# Tuning a minibinder against a RelE/ParE family toxin

The surface this binder covers is mostly helical, with a short stretch of strand at one edge, and mixes hydrophobic patches with charged side chains. It belongs to a type II toxin-antitoxin system RelE/ParE family toxin from Bacteroidota.

Target sequence: MVEIRWLKEALDDMKDIHGYIARDSKSYARRQVVQLTDKVQILKTRILIGKIVEEVSREDIREIVHGHYRIIYRIVNDKRVDVLFVHHGARDIHRRLKDV

Starting binder, 77 residues: EKEEEEKETKEQIEYIKKVLMAMLKQADPDDDEDDEEELEKFFFFLMKVFGIGDEKEEFKEAFKRVMEEYKEEEKKQ

Folding the sequences together gives this model.
């Protein structure tokens, strides 16, 4: 099985997503966080399931879409992926992709 | 090299604790006892998913300490 590593920026994003939604509904915030992590868990068996991020056009930088969120990950090798960040699709992503 | 890898692992665990504690403070367990139990399940799940392994005793002990600290903070309020 593939090992999934959550980078600090991705962890911060998950905290921010939870906190933003929790202002209105704590149960919904928890559901969203679980659903996002469930999508990421698919990478344990299918690291190529995500689409190549068009803004970068690299085979090793891919995304999974869930609702309004783009989950950006890097394929480090056939045994490891790194979750780089979780981005809200309405926001400009180019600054975040600049260093990948 | 082994010391550097072990240091990075400990730093990652400490960061995950900080993130989980922040999420716990965003929750409100005062509403229901069942809510508190569901919170524990939720954050234990996250510790497992975000952590470097789901069977390490370090993670289980870290989670217990996070929940204890959170409950102690609630009592002081």
């Amino acid at each position: 099985m593939v090992e999934i590593r959550w980078l600090k920026e991705a962890l911060d994003d998950m905290k921010d997503i939870h906190g933003y939604i929790a202002r209105d509904s704590k149960s919904y915030a928890r559901r969203q966080v679980v659903q996002l992590t469930d999508k990421v868990q698919i990478l344990k068996t299918r690291i190529l399931i995500g689409k190549i991020v068009e803004e970068v056009s690299r085979e090793d930088i891919r995304e999974i879409v869930h609702g309004h969120y783009r989950i950006i990950y890097r394929i480090v090798n056939d045994k490891r992926v790194d979750v780089l960040f979780v981005h809200h699709g309405a926001r400009d992503i180019h600054r975040r992709l600049k260093d990948v | 090299e082994k010391e550097e890898e072990e240091k990075e692992t400990k730093e990652q665990i400490e960061y995950i604790k900080k993130v989980l504690m922040a999420m716990l403070k965003q929750a409100d367990p005062d509403d229901d006892e069942d809510d508190e139990e569901e919170l524990e399940k939720f954050f234990f799940f996250l510790m497992k998913v975000f952590g470097i392994g789901d069977e390490k005793e370090e993670f289980k002990e870290a989670f217990k300490r996070v929940m204890e600290e959170y409950k102690e903070e609630e009592k002081k309020q």

All structures and effects here come from computer prediction, with nothing measured. Each candidate adds one or more swaps to the reference, meaning the best design so far, and is compared with it.

## Candidate 1

Predicted affinity after Y15->F turns out far lower. In the binder's first helix, Y15 rests against target K8, L11 and D12 and hydrogen bonds to D12. Phenylalanine lacks the hydroxyl, and the model cannot place this variant reliably, suggesting that the bond helps hold the starting arrangement.

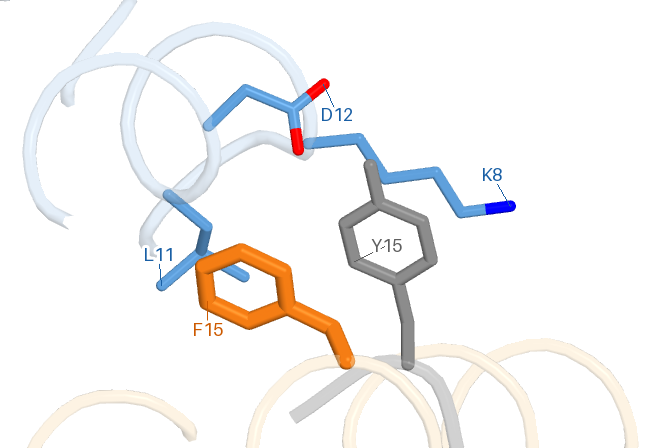
Y15->F overlaid on the earlier pose near target K8, L11 and D12, with the old side chain gray, the new one orange and target residues blue. Here and below, any dashes link polar atoms that lie close in one sampled model; some don't hold up in repeat predictions, and the text doesn't count them.

## Candidate 2

The F45->Y variant is predicted to bind more tightly than the reference. In the binder's second helix, F45 only grazes target T37 and D38, whereas tyrosine lies against V34 and hydrogen bonds to D38. Elsewhere, binder I16 meets target L11 and binder D31 forms a salt bridge with target K26. The hydroxyl plausibly suits this polar edge, and the candidate becomes the reference.

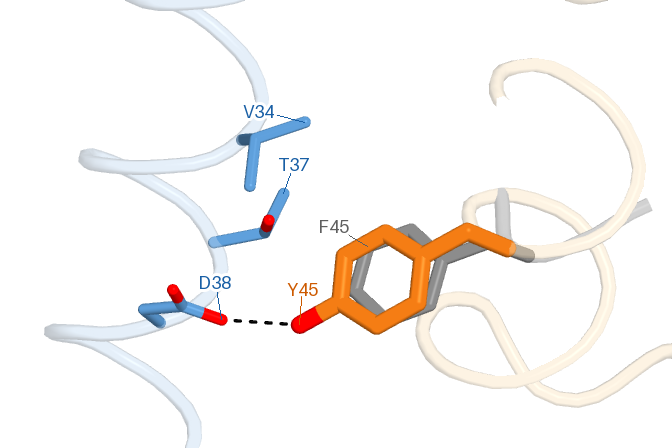
F45->Y beside target V34, T37 and D38.

## Candidate 3

In this model, A22->V with Y45->F leaves binding about the same. Binder V22 touches target K15, as alanine did. Binder F45 keeps target V34 but gives up the D38 bond, so that bond may not fully explain the previous gain. The reference keeps Y45.

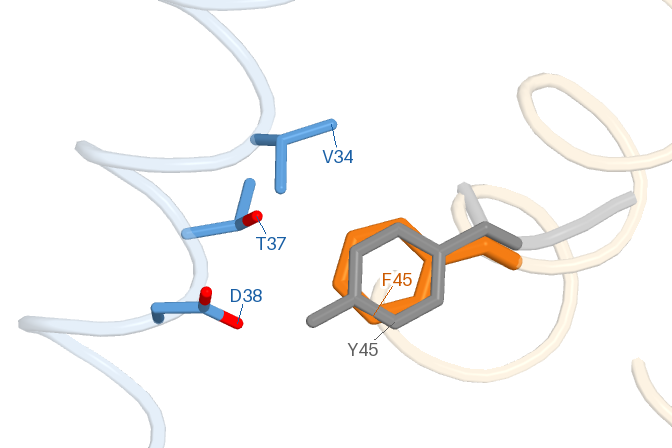
Y45->F beside target V34, T37 and D38.

## Candidate 4

With Y15->F and Q26->L in place, the binder is predicted to fall far short of the reference. These first-helix swaps remove the groups that hydrogen bond to target D12 and H18, and no dependable pose emerges. Y15->F was already damaging alone, so this says little about leucine.

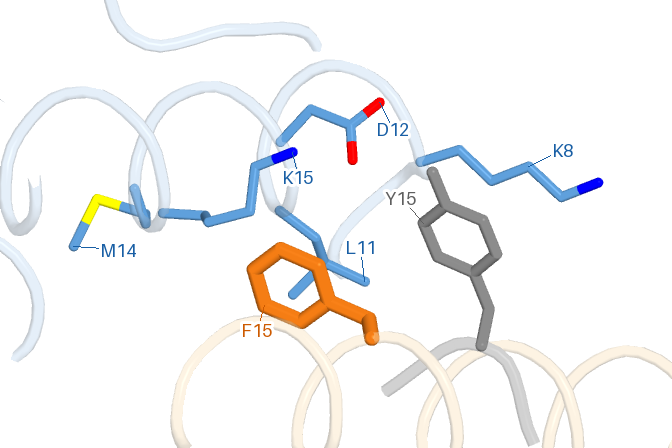
Y15->F overlaid on the earlier pose near target K8, L11, D12, M14 and K15.

## Candidate 5

Computed affinity following E8->Q, M23->Q and D31->Y drops steeply. In the reference, binder E8 has no stable partner, M23 leans on target K15 and H18, and the loop's D31 pairs with target K26. The variant's placement is uncertain, and no single swap can be blamed.

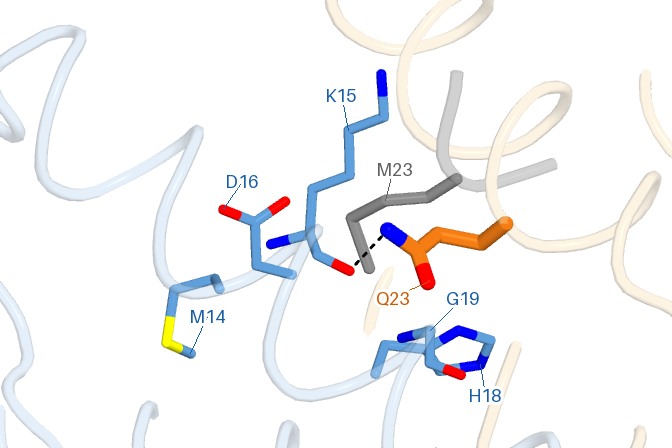
M23->Q near target M14, K15, H18 and G19.

## Candidate 6

The M23->I, D28->E variant should bind about as tightly as the reference, by prediction. Isoleucine preserves methionine's hydrophobic contact with target K15 and H18, and either acid in the binder's loop just brushes target K26. Binder D31 loses its salt bridge at no evident cost. Neither swap is kept.

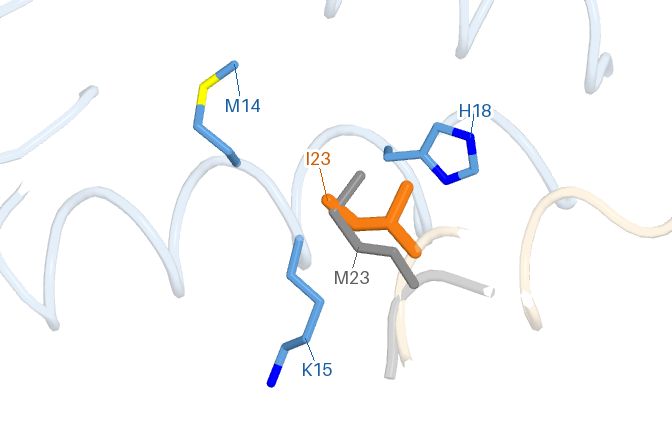
M23->I beside target M14, K15 and H18.

## Candidate 7

In the model, D31->I, F42->L and L46->R leave the binder much worse at binding, with no reliable pose. Binder F42 normally covers target R30, V33 and V34, while L46 also meets V33. Shrinking one and charging the other probably disrupts this greasy patch, though binder D31's salt bridge is removed too.

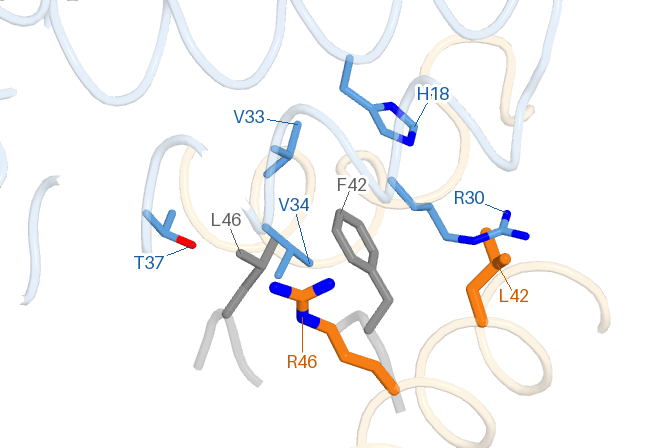
F42->L and L46->R overlaid on the earlier pose near target R30, V33, V34 and T37.

## Candidate 8

With Q12->I and V19->K, the binder is expected to match the reference. Binder position 12 trades its contact with target R5 and its bond to the W6 backbone for packing against K8. Binder K19 retains target L11, adds K15 and forms a salt bridge with D12. Gains and losses may cancel, and the reference stands.

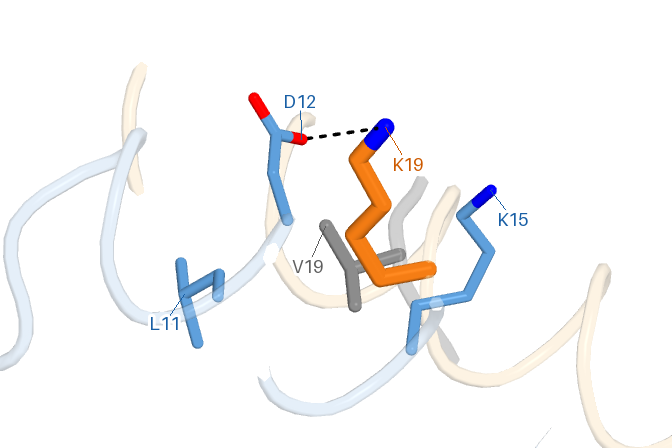
V19->K beside target L11, D12 and K15.

## Candidate 9

Predicted affinity after Y15->W and V49->S is far lower. Tryptophan still covers target K8, L11 and D12 but loses the D12 hydrogen bond. In the binder's second helix, serine gives up valine's packing against target T37 and Q41, making only a backbone bond to Q41. Either loss could matter.

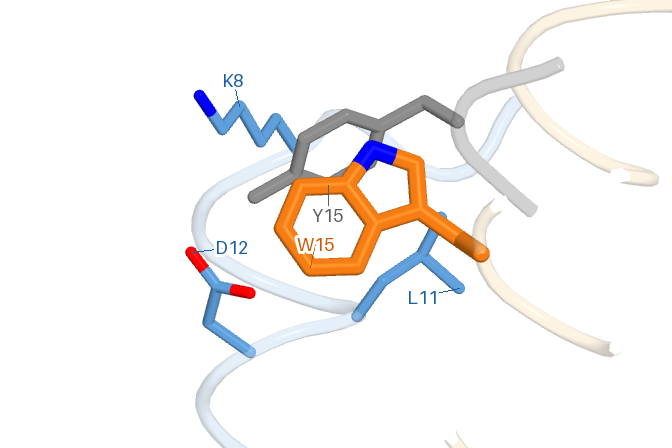
Y15->W beside target K8, L11 and D12.

## Candidate 10

The M23->Q variant is predicted to bind far less tightly than the reference. Glutamine leaves target K15, hydrogen bonds to H18 and R30, and reaches K26. The binder shifts, breaking the bonds from its Q12 to the target W6 backbone and from its Y15 to target D12. The new polar contacts apparently do not repay those losses.

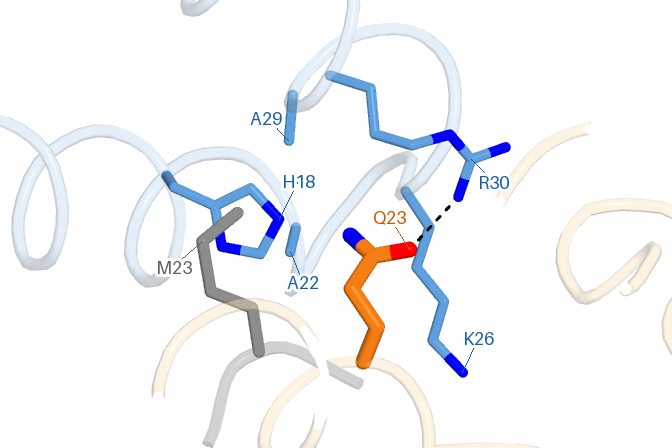
M23->Q near target H18, K26 and R30, with the old binder overlaid on the new pose.

## Candidate 11

In this model, T9->W with Q12->W weakens binding. Binder W9 finds no lasting partner, where threonine skimmed target R5. Binder W12 lies against target W6, K8 and L11 but forfeits the backbone bond. Binder I16 and V19 both lose target L11, perhaps crowded out by the large ring.

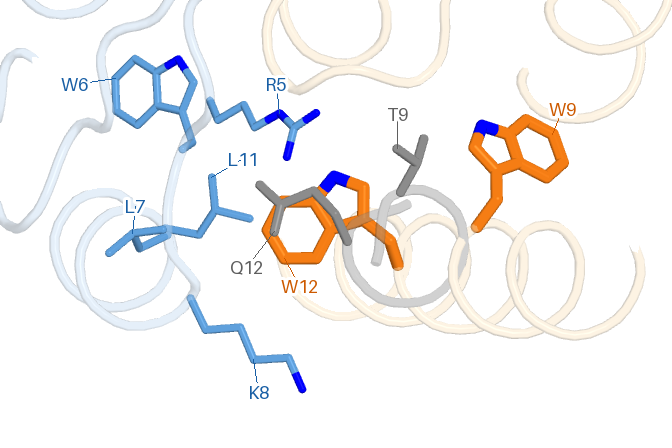
Q12->W and T9->W near target R5, W6, K8 and L11.

## Candidate 12

With Y15->F alone, now on the Y45 background, the binder is predicted to underperform the reference badly. Again it has no trustworthy pose. The improved second helix apparently cannot compensate for losing the bond to target D12.

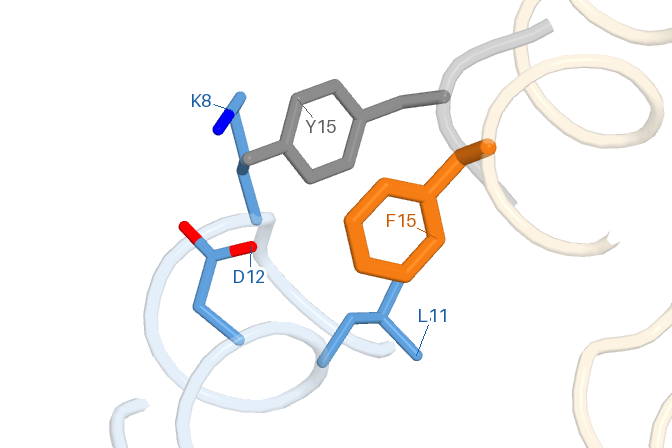
Y15->F beside target K8, L11 and D12.

## Candidate 13

Modelled affinity following Q26->D, F42->I and L46->F is much lower, and the docking is unresolved. The swaps replace the binder's hydrogen bond donor to target H18 with a shorter acid and reshape both side chains over target V33. Their effects cannot be separated.

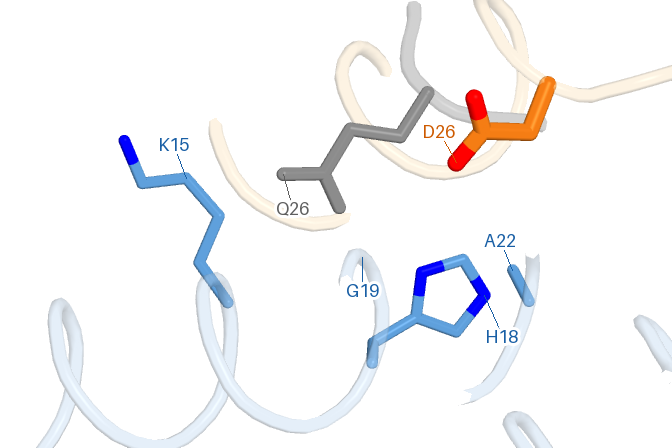
Q26->D near target K15, H18, G19 and A22.

## Candidate 14

The F50->Y variant is predicted to bind about as well as the reference. The second-helix ring stays against target W6 and L11 but loses M14, which binder M23 picks up. The hydroxyl seems tolerated but finds no bonding partner, and F50 stays.

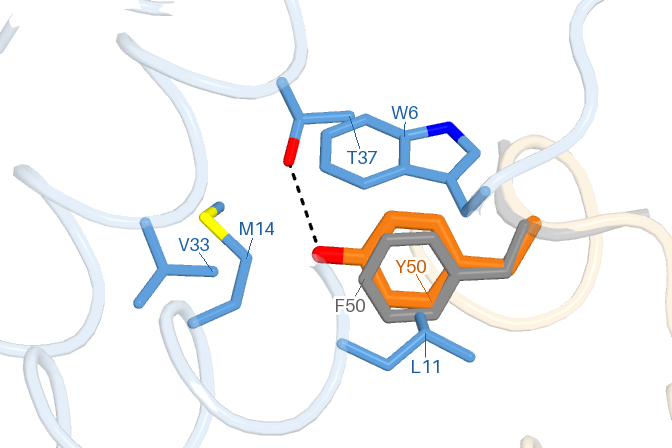
F50->Y beside target W6, L11 and M14.

## Candidate 15

In the model, E8->Q, F42->L and L46->E make for poorer binding. Binder position 8 remains unengaged. Binder L42 holds target R30 and V34, while E46 moves to V34 and T37, hydrogen bonding to the latter. Both let go of target V33, and binder Y45 loses target V34, so weaker hydrophobic coverage is a likely cause.

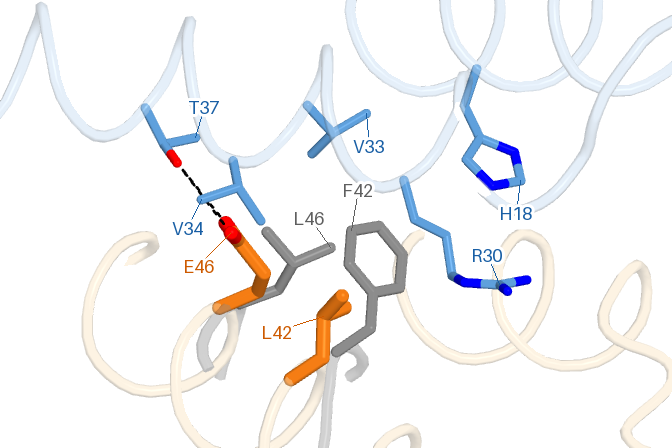
F42->L and L46->E near target R30, V33, V34 and T37.

## Candidate 16

With D31->N and V49->L, the binder is expected to underperform the reference. Binder N31 loses the salt bridge to target K26, while L49 keeps target T37 and Q41 and adds a backbone bond to Q41. That salt bridge has vanished harmlessly before, so the contacts offer no clear explanation.

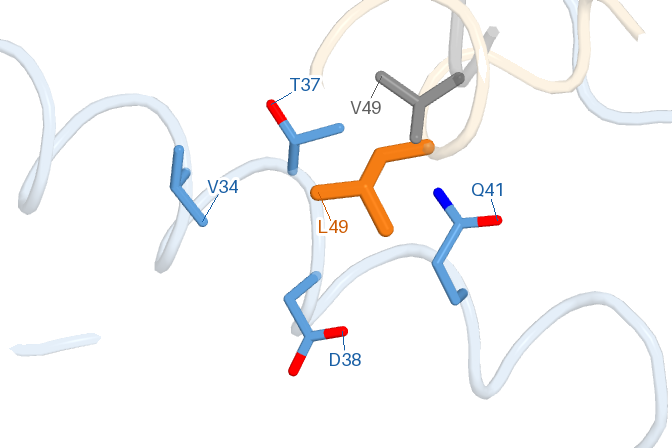
V49->L beside target T37, D38 and Q41.

## Candidate 17

Predicted affinity following Y15->F, A22->E and M23->Q turns out higher. The pose shifts, and binder Q23 hydrogen bonds to target H18, R30 and the K26 backbone. Binder E22 lies against target H18, where alanine touched K15. Binder F15 leaves target K8 and D12 to sit on L11, M14 and K15, while binder Q12 loses its bond to the target W6 backbone.

Y15->F and M23->Q each did badly alone. A reasonable inference is that glutamine favors a shifted pose in which position 15 faces a greasier surface, better suited to phenylalanine. E22's share is not isolated. All three swaps enter the reference.

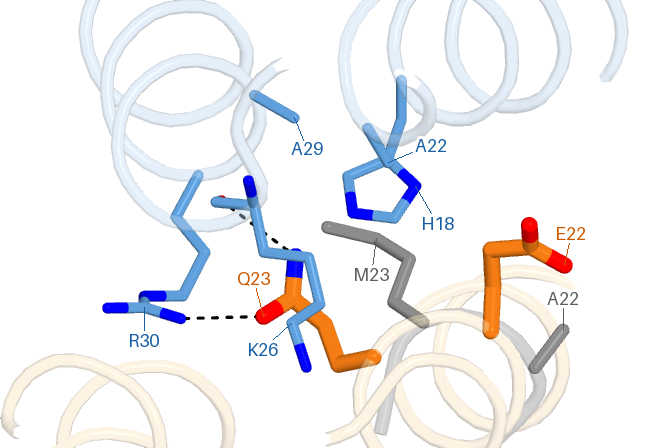
M23->Q and A22->E near target H18, A22, K26 and R30, with the old binder overlaid on the new pose.

## Candidate 18

The E8->Q, Q26->L variant is predicted to bind more tightly than the reference. Binder Q8 stays against target R5 but gives up the salt bridge. In the shifted pose, binder Q26 met target K26; leucine drops a backbone bond there but covers both A22 and K26, whose nonpolar portions plausibly suit it. Binder E22 also gains a hydrogen bond to target H18, although binder E5 comes near the like-charged target E3. Both swaps are kept, with the credit unassigned.

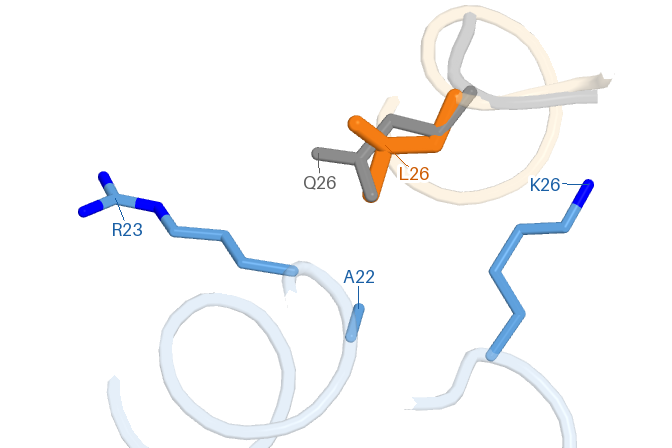
Q26->L beside target A22, R23 and K26.

## What this target wants

The best design is candidate 18, carrying E8->Q, Y15->F, A22->E, M23->Q, Q26->L and F45->Y. Its interface is confidently modelled, and it is predicted to bind far better than the start.

Final binder: EKEEEEKQTKEQIEFIKKVLMEQLKLADPDDDEDDEEELEKFFFYLMKVFGIGDEKEEFKEAFKRVMEEYKEEEKKQ

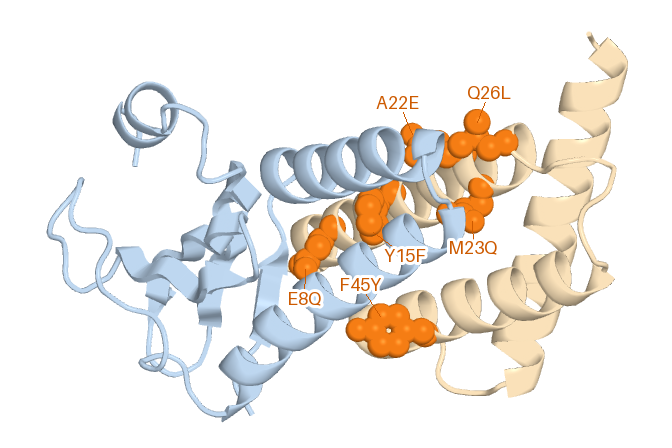
The final complex, with the target pale blue, the binder pale orange and side chains that differ from the start as orange spheres.

On the binder's second helix, the predictions favor hydrophobic coverage: F42 over target R30, V33 and V34, V49 against target T37 and Q41, and an aromatic ring at 50 on target W6 and L11. Tyrosine at binder 45 adds a bond to target D38.

On the first helix, they favor a matched set: F15 on target L11, M14 and K15, polar E22 and Q23 around target H18, with Q23 also reaching R30, and L26 over target A22 and K26. In the original pose, they instead favor tyrosine at 15, bonded to target D12, and a hydrophobic residue at 23.

Avoid making Y15->F or M23->Q alone. Combinations that shrink binder F42 while charging L46, replace V49, or put tryptophans at 9 and 12 also fare poorly in the predictions, though the individual culprits remain uncertain.